Engineer: How does a small helical protein grip a surface that mixes arginines, lysines and histidines with exposed hydrophobic side chains? That is the problem posed by this site on the tyrosine recombinase domain of y4rC, a putative integrase/recombinase from Sinorhizobium fredii.

The target sequence is: TLVNFLTRPEVDALLAAPDRSTWSGRRDHAFLLVAVQTGLRLSEITGLKRDDLFFGTGAHLRVIGKGRKERCTPFAKSTTAVLRNWLKEPQRGDQGILFPSARGERLSVHGVQYMLNKHRQIASAMSPSLEGKRVTVHRLRHTMAMDLLQAGVDRAVIALWLGHESVETTQIYLEATLAMKEAALA

The starting 91-residue minibinder is: SRRERRIEDASDNFADDLDEYAEEIRAEGGSPRDREAIRLVREAVRYARRNAADFDAASRRELRAMKREINRVSPDGIVSEMFFMLLLFID

Here is the predicted structure of the unmutated complex.
Amino acid sequence: TLVNFLTRPEVDALLAAPDRSTWSGRRDHAFLLVAVQTGLRLSEITGLKRDDLFFGTGAHLRVIGKGRKERCTPFAKSTTAVLRNWLKEPQRGDQGILFPSARGERLSVHGVQYMLNKHRQIASAMSPSLEGKRVTVHRLRHTMAMDLLQAGVDRAVIALWLGHESVETTQIYLEATLAMKEAALA
Amino acid sequence: SRRERRIEDASDNFADDLDEYAEEIRAEGGSPRDREAIRLVREAVRYARRNAADFDAASRRELRAMKREINRVSPDGIVSEMFFMLLLFID
Repeated sequence: TLVNFLTRPEVDALLAAPDRSTWSGRRDHAFLLVAVQTGLRLSEITGLKRDDLFFGTGAHLRVIGKGRKERCTPFAKSTTAVLRNWLKEPQRGDQGILFPSARGERLSVHGVQYMLNKHRQIASAMSPSLEGKRVTVHRLRHTMAMDLLQAGVDRAVIALWLGHESVETTQIYLEATLAMKEAALA
Repeated sequence: SRRERRIEDASDNFADDLDEYAEEIRAEGGSPRDREAIRLVREAVRYARRNAADFDAASRRELRAMKREINRVSPDGIVSEMFFMLLLFID
């Protein structure tokens, strides 16, 4: 195909690009970790609130998608540490946005694209093939889905990761779904 | 049928993804080529949705022809990726 999914080295280079000695670099690093591991839509990740993070039994994000449908998206142990540290940063603005602008507002489409292109440029020093690729949240989401598919994860599980709607489910089905997502991360 | 439901769900979900992408393109001042690619993928999604109950080899051939046209308009683009993902979930 003509599709240019990102490779693991390219994703790793992108994750290494933010300068974590700065507030914006710490935000961007945490943003990228969530985007890569969860495959959230752009609107979903920019809309996350600090209260959507759960660290108790099974670290996960509560994500509200189209039609007010909720899903739980797990994340890796190493991502937990980064997010715990990120939450130690003072809240910006009064809406509790997880990944805010410097002024405490929800990141715009332009703001996210600027951030991603900045880090793509930095990352291209480590992974030159990134020079020829656009990095967008949609591409990260597609890359995550393809990585799961290539690892042998069932398409039904991948659909759950993507937040694709099906028949409304019971609490038992939702809990089984979370366990399946967690197993796919292993 | 379960297959019909799967094609309906995939079509509806990728229509939603496409709508979000179209909004992003409007915010960035997208090119005529971007807008044309979005229109073509939207038509392909509608085609799959309409044909979910009787989805067969001819339907697949038609979608692949649409894919070739989309790739011609917007090679290596996000909409081509979206369409590729749609095809994976229809099968």

Analyst: All structures and binding effects here are computed rather than measured. The binder's helix 1 lays acidic side chains along the polar stretch, and helix 4 covers the hydrophobic one. Each step mutates the reference, meaning the best design so far.

Engineer: How does the N13Y, E24D, E28N variant compare with the starting design in affinity?

Analyst: It is predicted to fall short. In helix 1, Tyr13 adds contacts with target Arg141 and Leu162, but the shorter Asp24 no longer reaches target Leu42. Asn28 trades packing against target Gln113 for a hydrogen bond to His110. No single mutation can be blamed.

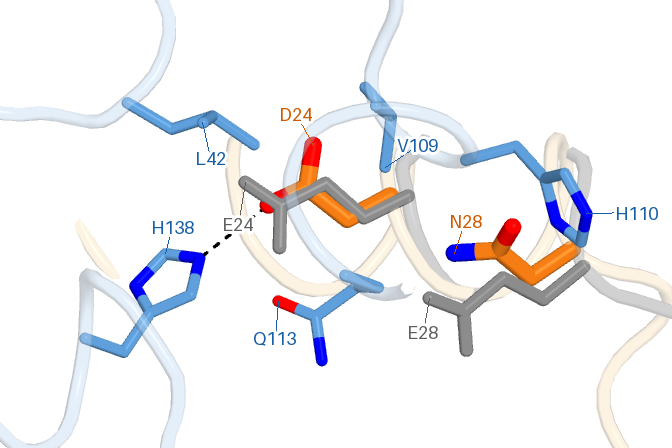
E24D and E28N near target Leu42, Val109, His110, Gln113 and His138, with old side chains gray, new ones orange and target residues blue. The close-ups each come from a single predicted structure, whose polar contacts are dashed; the text counts only contacts that most of the models share.

Engineer: Verdict on M85F?

Analyst: Beneficial, by prediction, so this becomes the reference. Phe85 in helix 4 keeps methionine's contacts with target Phe5, His142 and Met146 and adds Ala145. The broad, rigid ring probably fills this hydrophobic patch better.

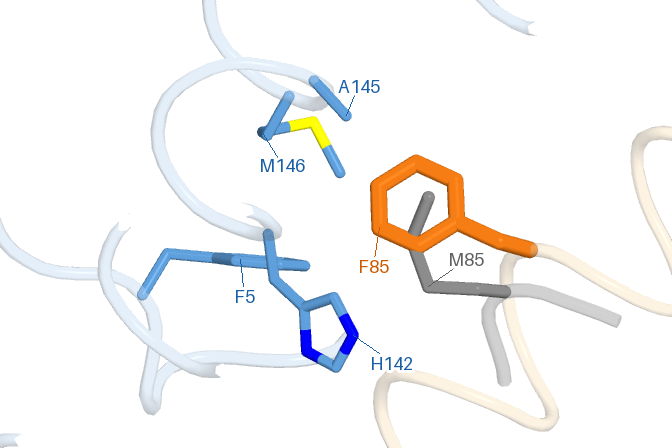
M85F with target Phe5, His142, Ala145 and Met146.

Engineer: Tell me whether N13G, S80R and L87Y affect binding.

Analyst: They don't appear to in the model, and the reference stays. Gly13 gives up asparagine's contacts with target His164 and Glu165, while its backbone hydrogen-bonds to target Arg41. In helix 4, Arg80 only grazes the target and Tyr87 makes no lasting contact.

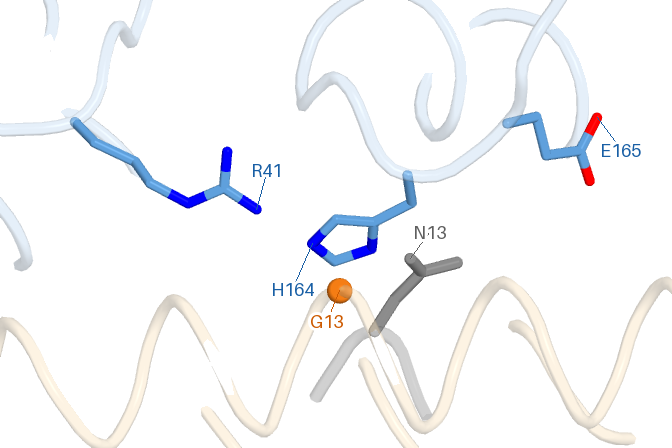
N13G with target Arg41, His164 and Glu165.

Engineer: Is the S11A, E81D, D91Q variant stronger or weaker than the reference?

Analyst: Far weaker, as predicted. Asp81 loses glutamate's salt bridge to target Arg139 and hydrogen bond to His142, bonding to target Asn4 instead. Ala11 stays off the interface, and Gln91 hydrogen-bonds to target Arg155. The lost charge pair may contribute.

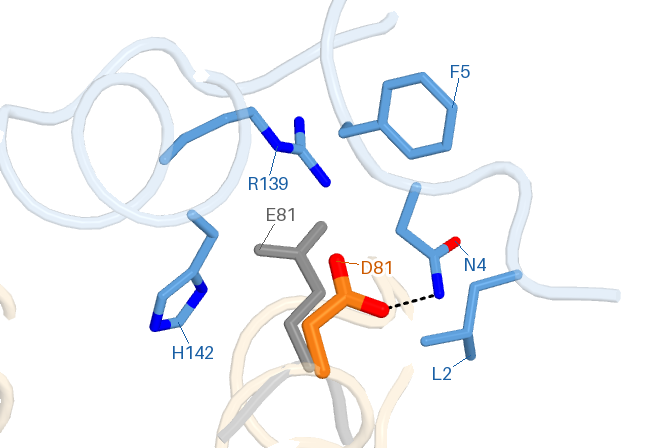
E81D with target Asn4, Phe5, Arg139 and His142.

Engineer: Does E81D alone make this a weaker binder?

Analyst: Yes, predicted binding is weaker, though the drop is smaller. Asp81 still rests against target Phe5 and His142, but being one carbon shorter, it apparently cannot maintain the salt bridge or hydrogen bond.

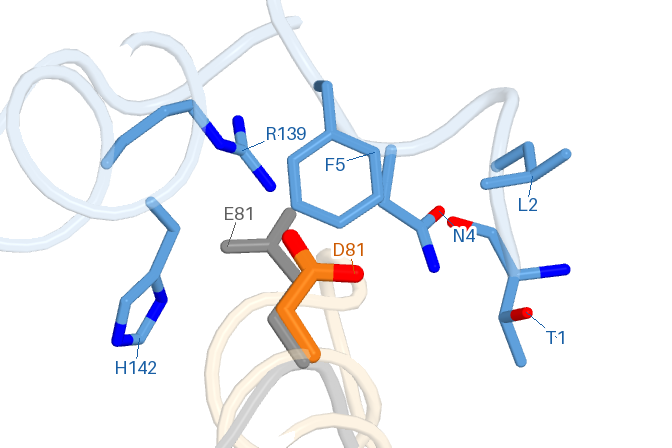
E81D beside target Phe5, Arg139 and His142.

Engineer: How does combining N13G, Y21L and E81D compare with the reference?

Analyst: It outperforms it in the prediction, and all three carry forward. Gly13 again bonds through its backbone to target Arg41. Leu21 keeps tyrosine's packing against target His138 without its hydrogen bond to Arg134, and binder Asp19 gains a salt bridge to target Lys66. Asp81 makes only faint contact and hurts on its own, so the helix 1 mutations probably supply the gain.

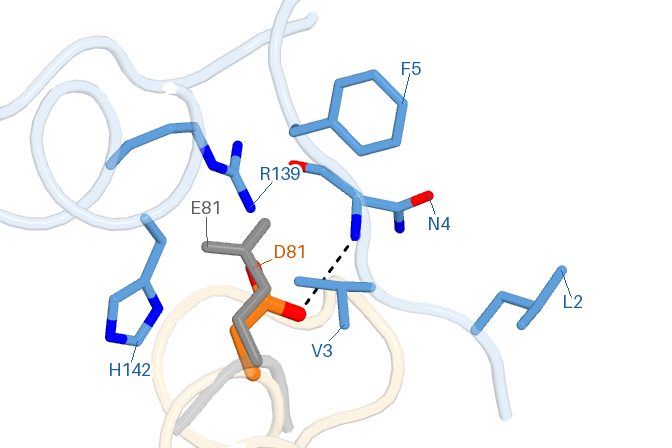
E81D among target Val3, Asn4, Arg139 and His142.

Engineer: Verdict on I38L, V73L and S80R?

Analyst: Strongly detrimental, as computed. Arg80 gains a hydrogen bond to the backbone of target Leu2, while Leu38 in helix 2 and Leu73 in helix 3 remain off the interface. Those contacts don't explain the drop; disturbed packing within the binder might.

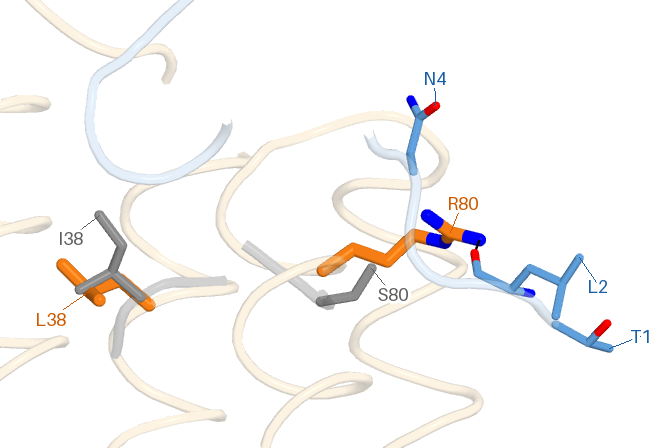
S80R and I38L, with target Thr1, Leu2 and Asn4.

Engineer: Tell me whether G13S, L21Y and K67Q affect binding.

Analyst: They seem to: predicted binding weakens greatly. Ser13 hydrogen-bonds to target Arg41 and His164. Tyr21 regains its bond to target Arg134 but leaves His138, and Gln67 in helix 3 has no steady target partner. Extra hydrogen bonds need not help, since polar groups must shed water to form them.

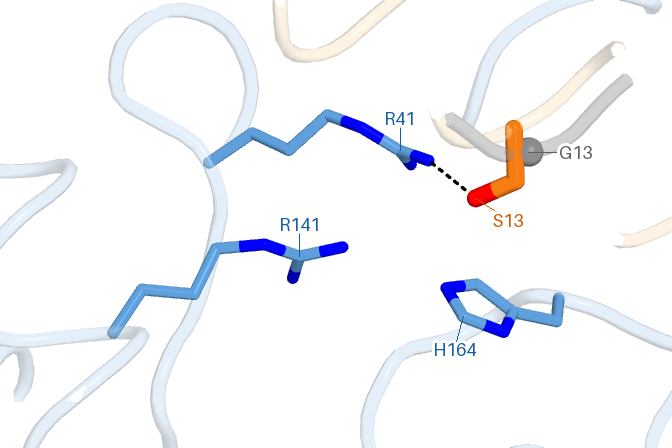
G13S with target Arg41, Arg141 and His164.

Engineer: Is the E20N variant stronger or weaker?

Analyst: Weaker, in the model. Binder Glu20 hydrogen-bonds to the backbones of target Leu42 and Ser43 and to the serine's side chain. Asn20 keeps the serine bonds but loses the one to Leu42. The longer, charged side chain probably suits this spot beside target Arg41 better.

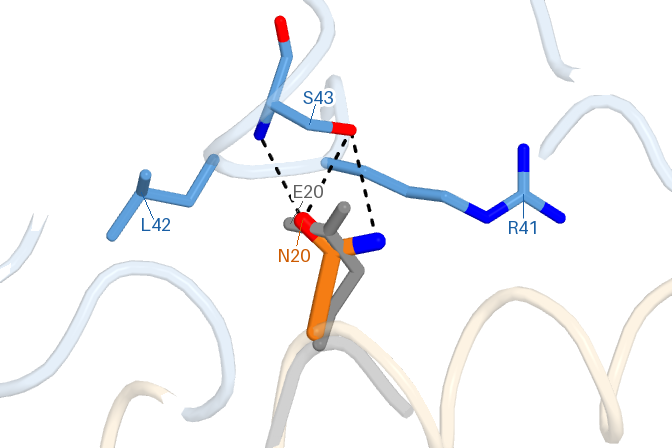
E20N with target Arg41, Leu42 and Ser43.

Engineer: Does G13N weaken the binder?

Analyst: Yes, it is expected to bind more weakly. Asn13 recovers its contacts with target His164 and Glu165, but the backbone bond to target Arg41 disappears. This isolates glycine's value in this background: lacking a side chain may let helix 1 sit closer.

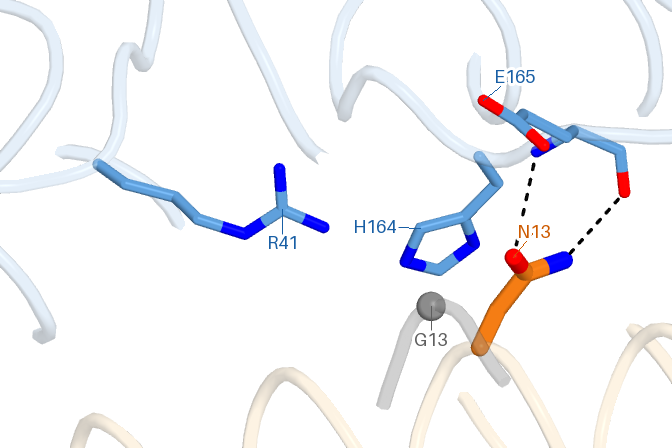
G13N with target Arg41, His164 and Glu165.

Engineer: How does the V73L, S80R, D91Q variant compare?

Analyst: It slightly outperforms the reference in predicted affinity and replaces it. Leu73 stays off the interface, Arg80 brushes target Thr1 and Asn4, and Gln91 loses a backbone bond to target Arg155, against which binder Leu88 now packs. The contacts offer no clear cause. Since V73L and S80R are tolerated here, I38L becomes the suspect in their earlier combination.

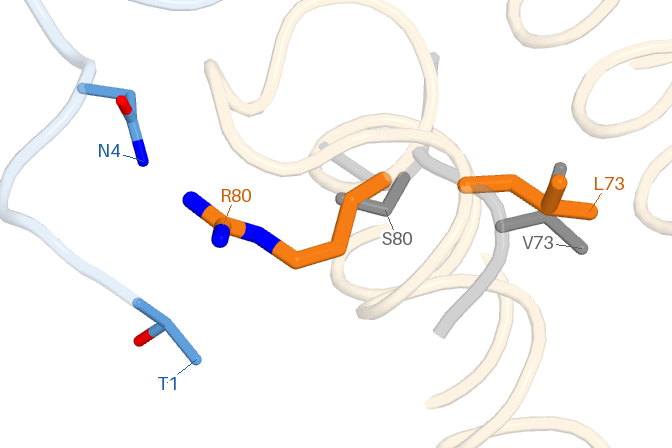
S80R and V73L, with target Thr1 and Asn4.

Engineer: Verdict on E28W, G77D and D81H?

Analyst: Strongly detrimental by prediction, and the binder cannot be placed reliably. In the reference, Glu28 pairs with target Arg134, the loop residue Gly77 skims target Arg139, and Asp81 lies against target Phe5. What replaces those contacts is too uncertain to interpret.

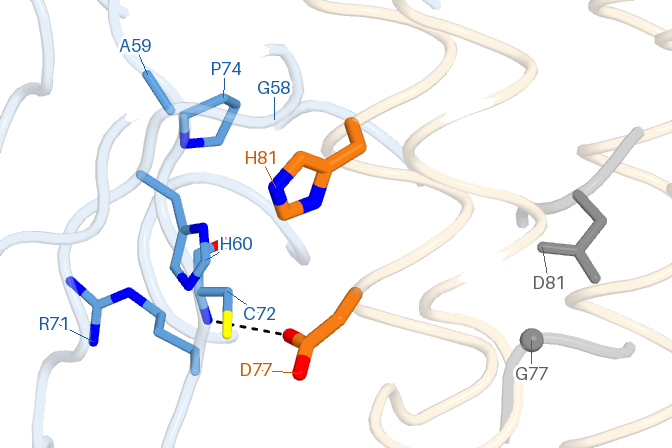
D81H and G77D, with the old binder laid onto the new pose, near target Gly58, His60, Arg71 and Pro74.

Engineer: Tell me whether D16W affects binding.

Analyst: It doesn't appear to in the prediction, so Asp16 stays. Trp16 loses the salt bridge to target Lys66 but spreads across target Arg41, Glu44, Gly65 and Lys66. Added packing plausibly offsets the lost charge pairing.

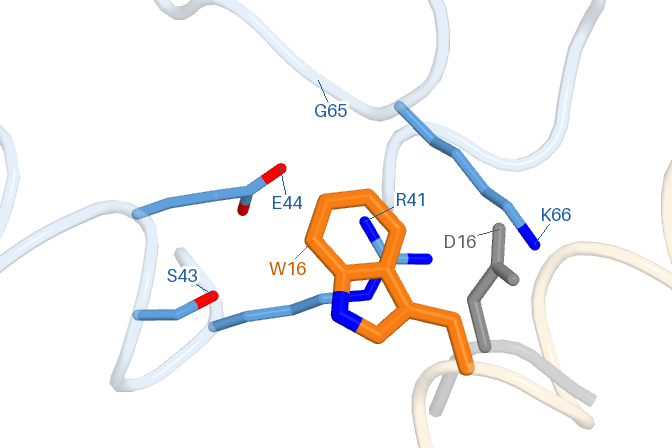
D16W with target Arg41, Glu44, Gly65 and Lys66.

Engineer: Is the L21Y, R80S, F84H variant stronger or weaker?

Analyst: Far weaker, as modelled. Tyr21 contacts target Arg134 and His138, but binder Glu24 loses its bonds to the target backbone. Ser80 is peripheral. His84 exchanges target Thr1 and Met146 for Leu2 and Phe5. Either a bulky Tyr21 or a more polar ring at binder position 84 could be costly.

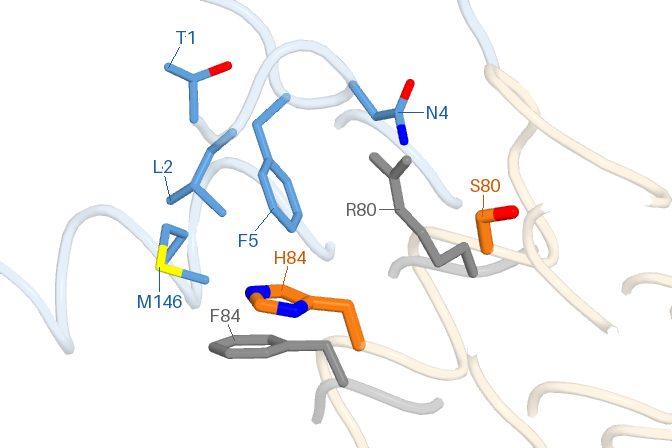
F84H and R80S, with target Thr1, Leu2, Asn4, Phe5 and Met146.

Engineer: Does L21S make it a weaker binder?

Analyst: No, predicted binding is about unchanged, and Leu21 stays. Ser21 still touches target His138, so leucine's hydrophobic bulk seems dispensable. Any benefit from Y21L may come from removing tyrosine.

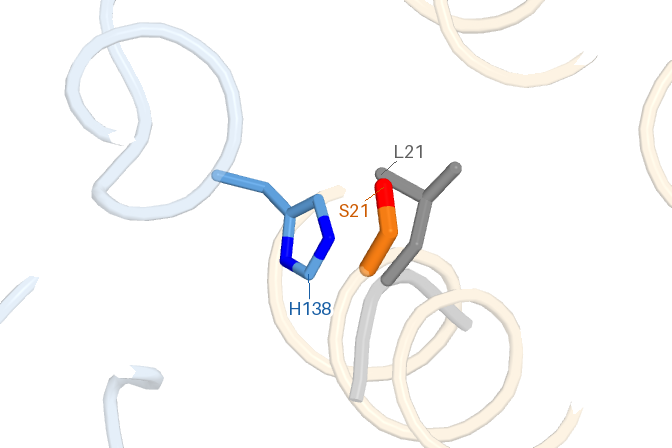
L21S with target His138.

Engineer: How does the D9T, D81G, F85I variant compare with the reference?

Analyst: It falls far short in the prediction. Thr9 replaces a like-charge approach to target Glu165 with a hydrogen bond. However, Gly81 retains only glancing contacts, and Ile85 loses target Ala145 and Met146. Poorer filling of that patch may matter, as may glycine's tendency to loosen a helix.

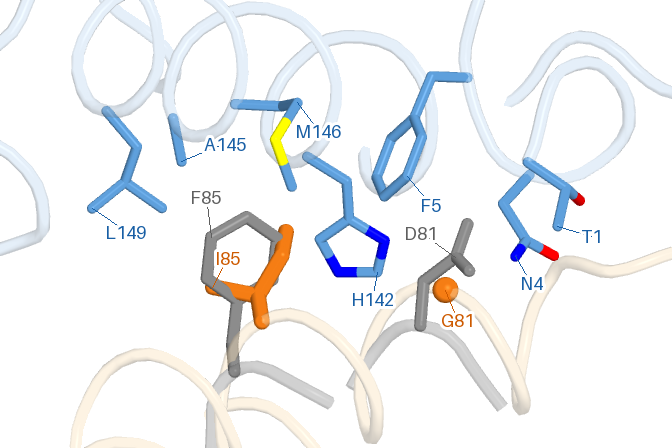
F85I and D81G, with target Phe5, His142, Ala145 and Met146.

Engineer: Verdict on A10H, L21T and D81L?

Analyst: Strongly detrimental, as computed. His10 hydrogen-bonds to target His164, Thr21 to target His138, and Leu81 packs against target Val3, Phe5 and His142. These gains don't explain the result, although elsewhere binder Asp19 loses target Lys66 and binder Glu24 loses target Val137.

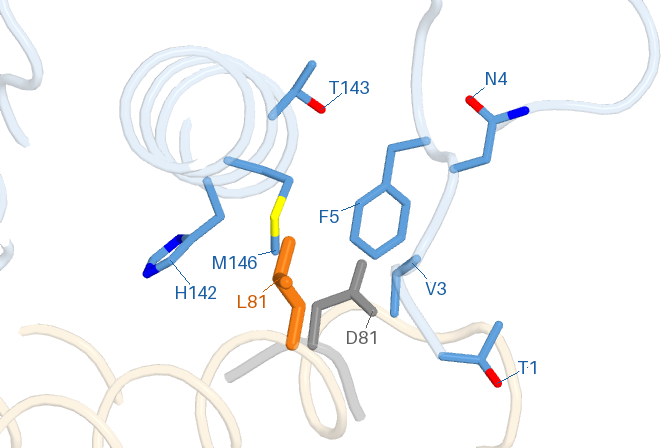
D81L with target Val3, Phe5 and His142.

Engineer: Tell me whether I25T affects binding.

Analyst: It seems to: predicted binding weakens sharply. Ile25 only grazes target Arg134, and Thr25 has no stable target contact. Binder Asp76 also loses its salt bridge to that arginine. Isoleucine may brace helix 1 and the nearby loop in a way that smaller, polar threonine cannot.

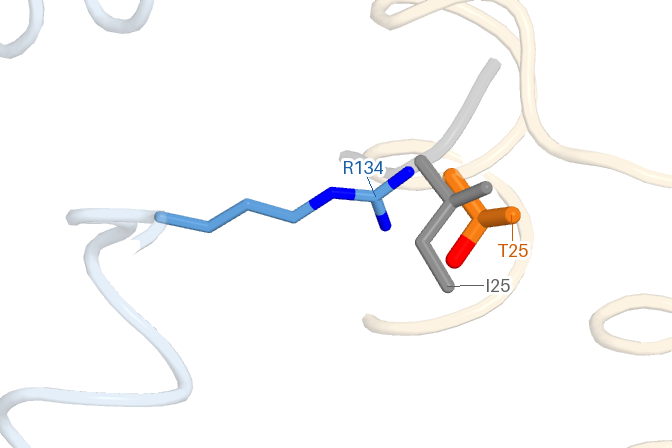
I25T with target Arg134.

Engineer: Which design is best overall?

Analyst: The one carrying N13G, Y21L, V73L, S80R, E81D, M85F and D91Q. It is predicted to bind far better than the start, with a confidently modelled interface.

Its sequence is: SRRERRIEDASDGFADDLDELAEEIRAEGGSPRDREAIRLVREAVRYARRNAADFDAASRRELRAMKREINRLSPDGIVRDMFFFLLLFIQ

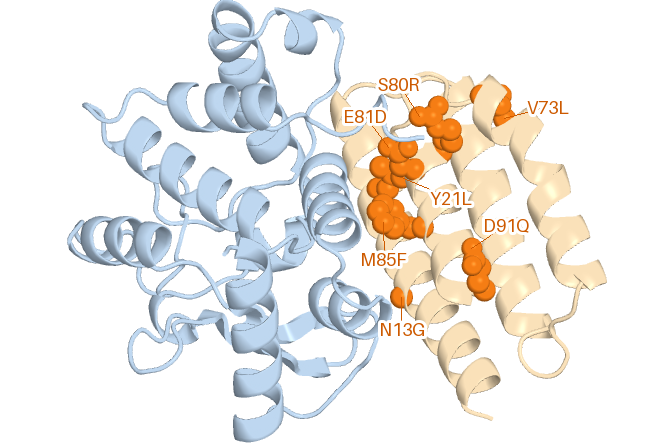
The final complex, with the target pale blue, the binder pale orange and side chains that differ from the start as orange spheres.

Engineer: What does this target want from a binder?

Analyst: Along helix 1, the predictions favor glycine at position 13, beside target Arg41, and glutamate at 20, bonding to target Leu42 and Ser43. Leucine or serine serves at binder position 21. Binder Asp16 pairs with target Lys66, though tryptophan does about as well. Other acids support the modelled interface without being tested alone: Asp17 meets target Arg41 and Arg141, Glu24 meets the target backbone at Val137 and His138, and Glu28, Asp34 and Asp76 surround target Arg134.

On helix 4, they favor large hydrophobic side chains, most clearly Phe85 against target Phe5, His142, Ala145 and Met146. Binder Met82, Phe84, Leu88 and Phe89 extend that surface. At binder position 81, glutamate beats aspartate in the only direct comparison, even though the best design carries aspartate.

The predictions argue against asparagine at binder positions 13 or 20 and threonine at 25. Less certainly, because other mutations accompany them, they disfavor Tyr21, Leu38, His84 and Ile85. They favor preserving close fit and the binder's supporting hydrophobic residues over simply adding contacts.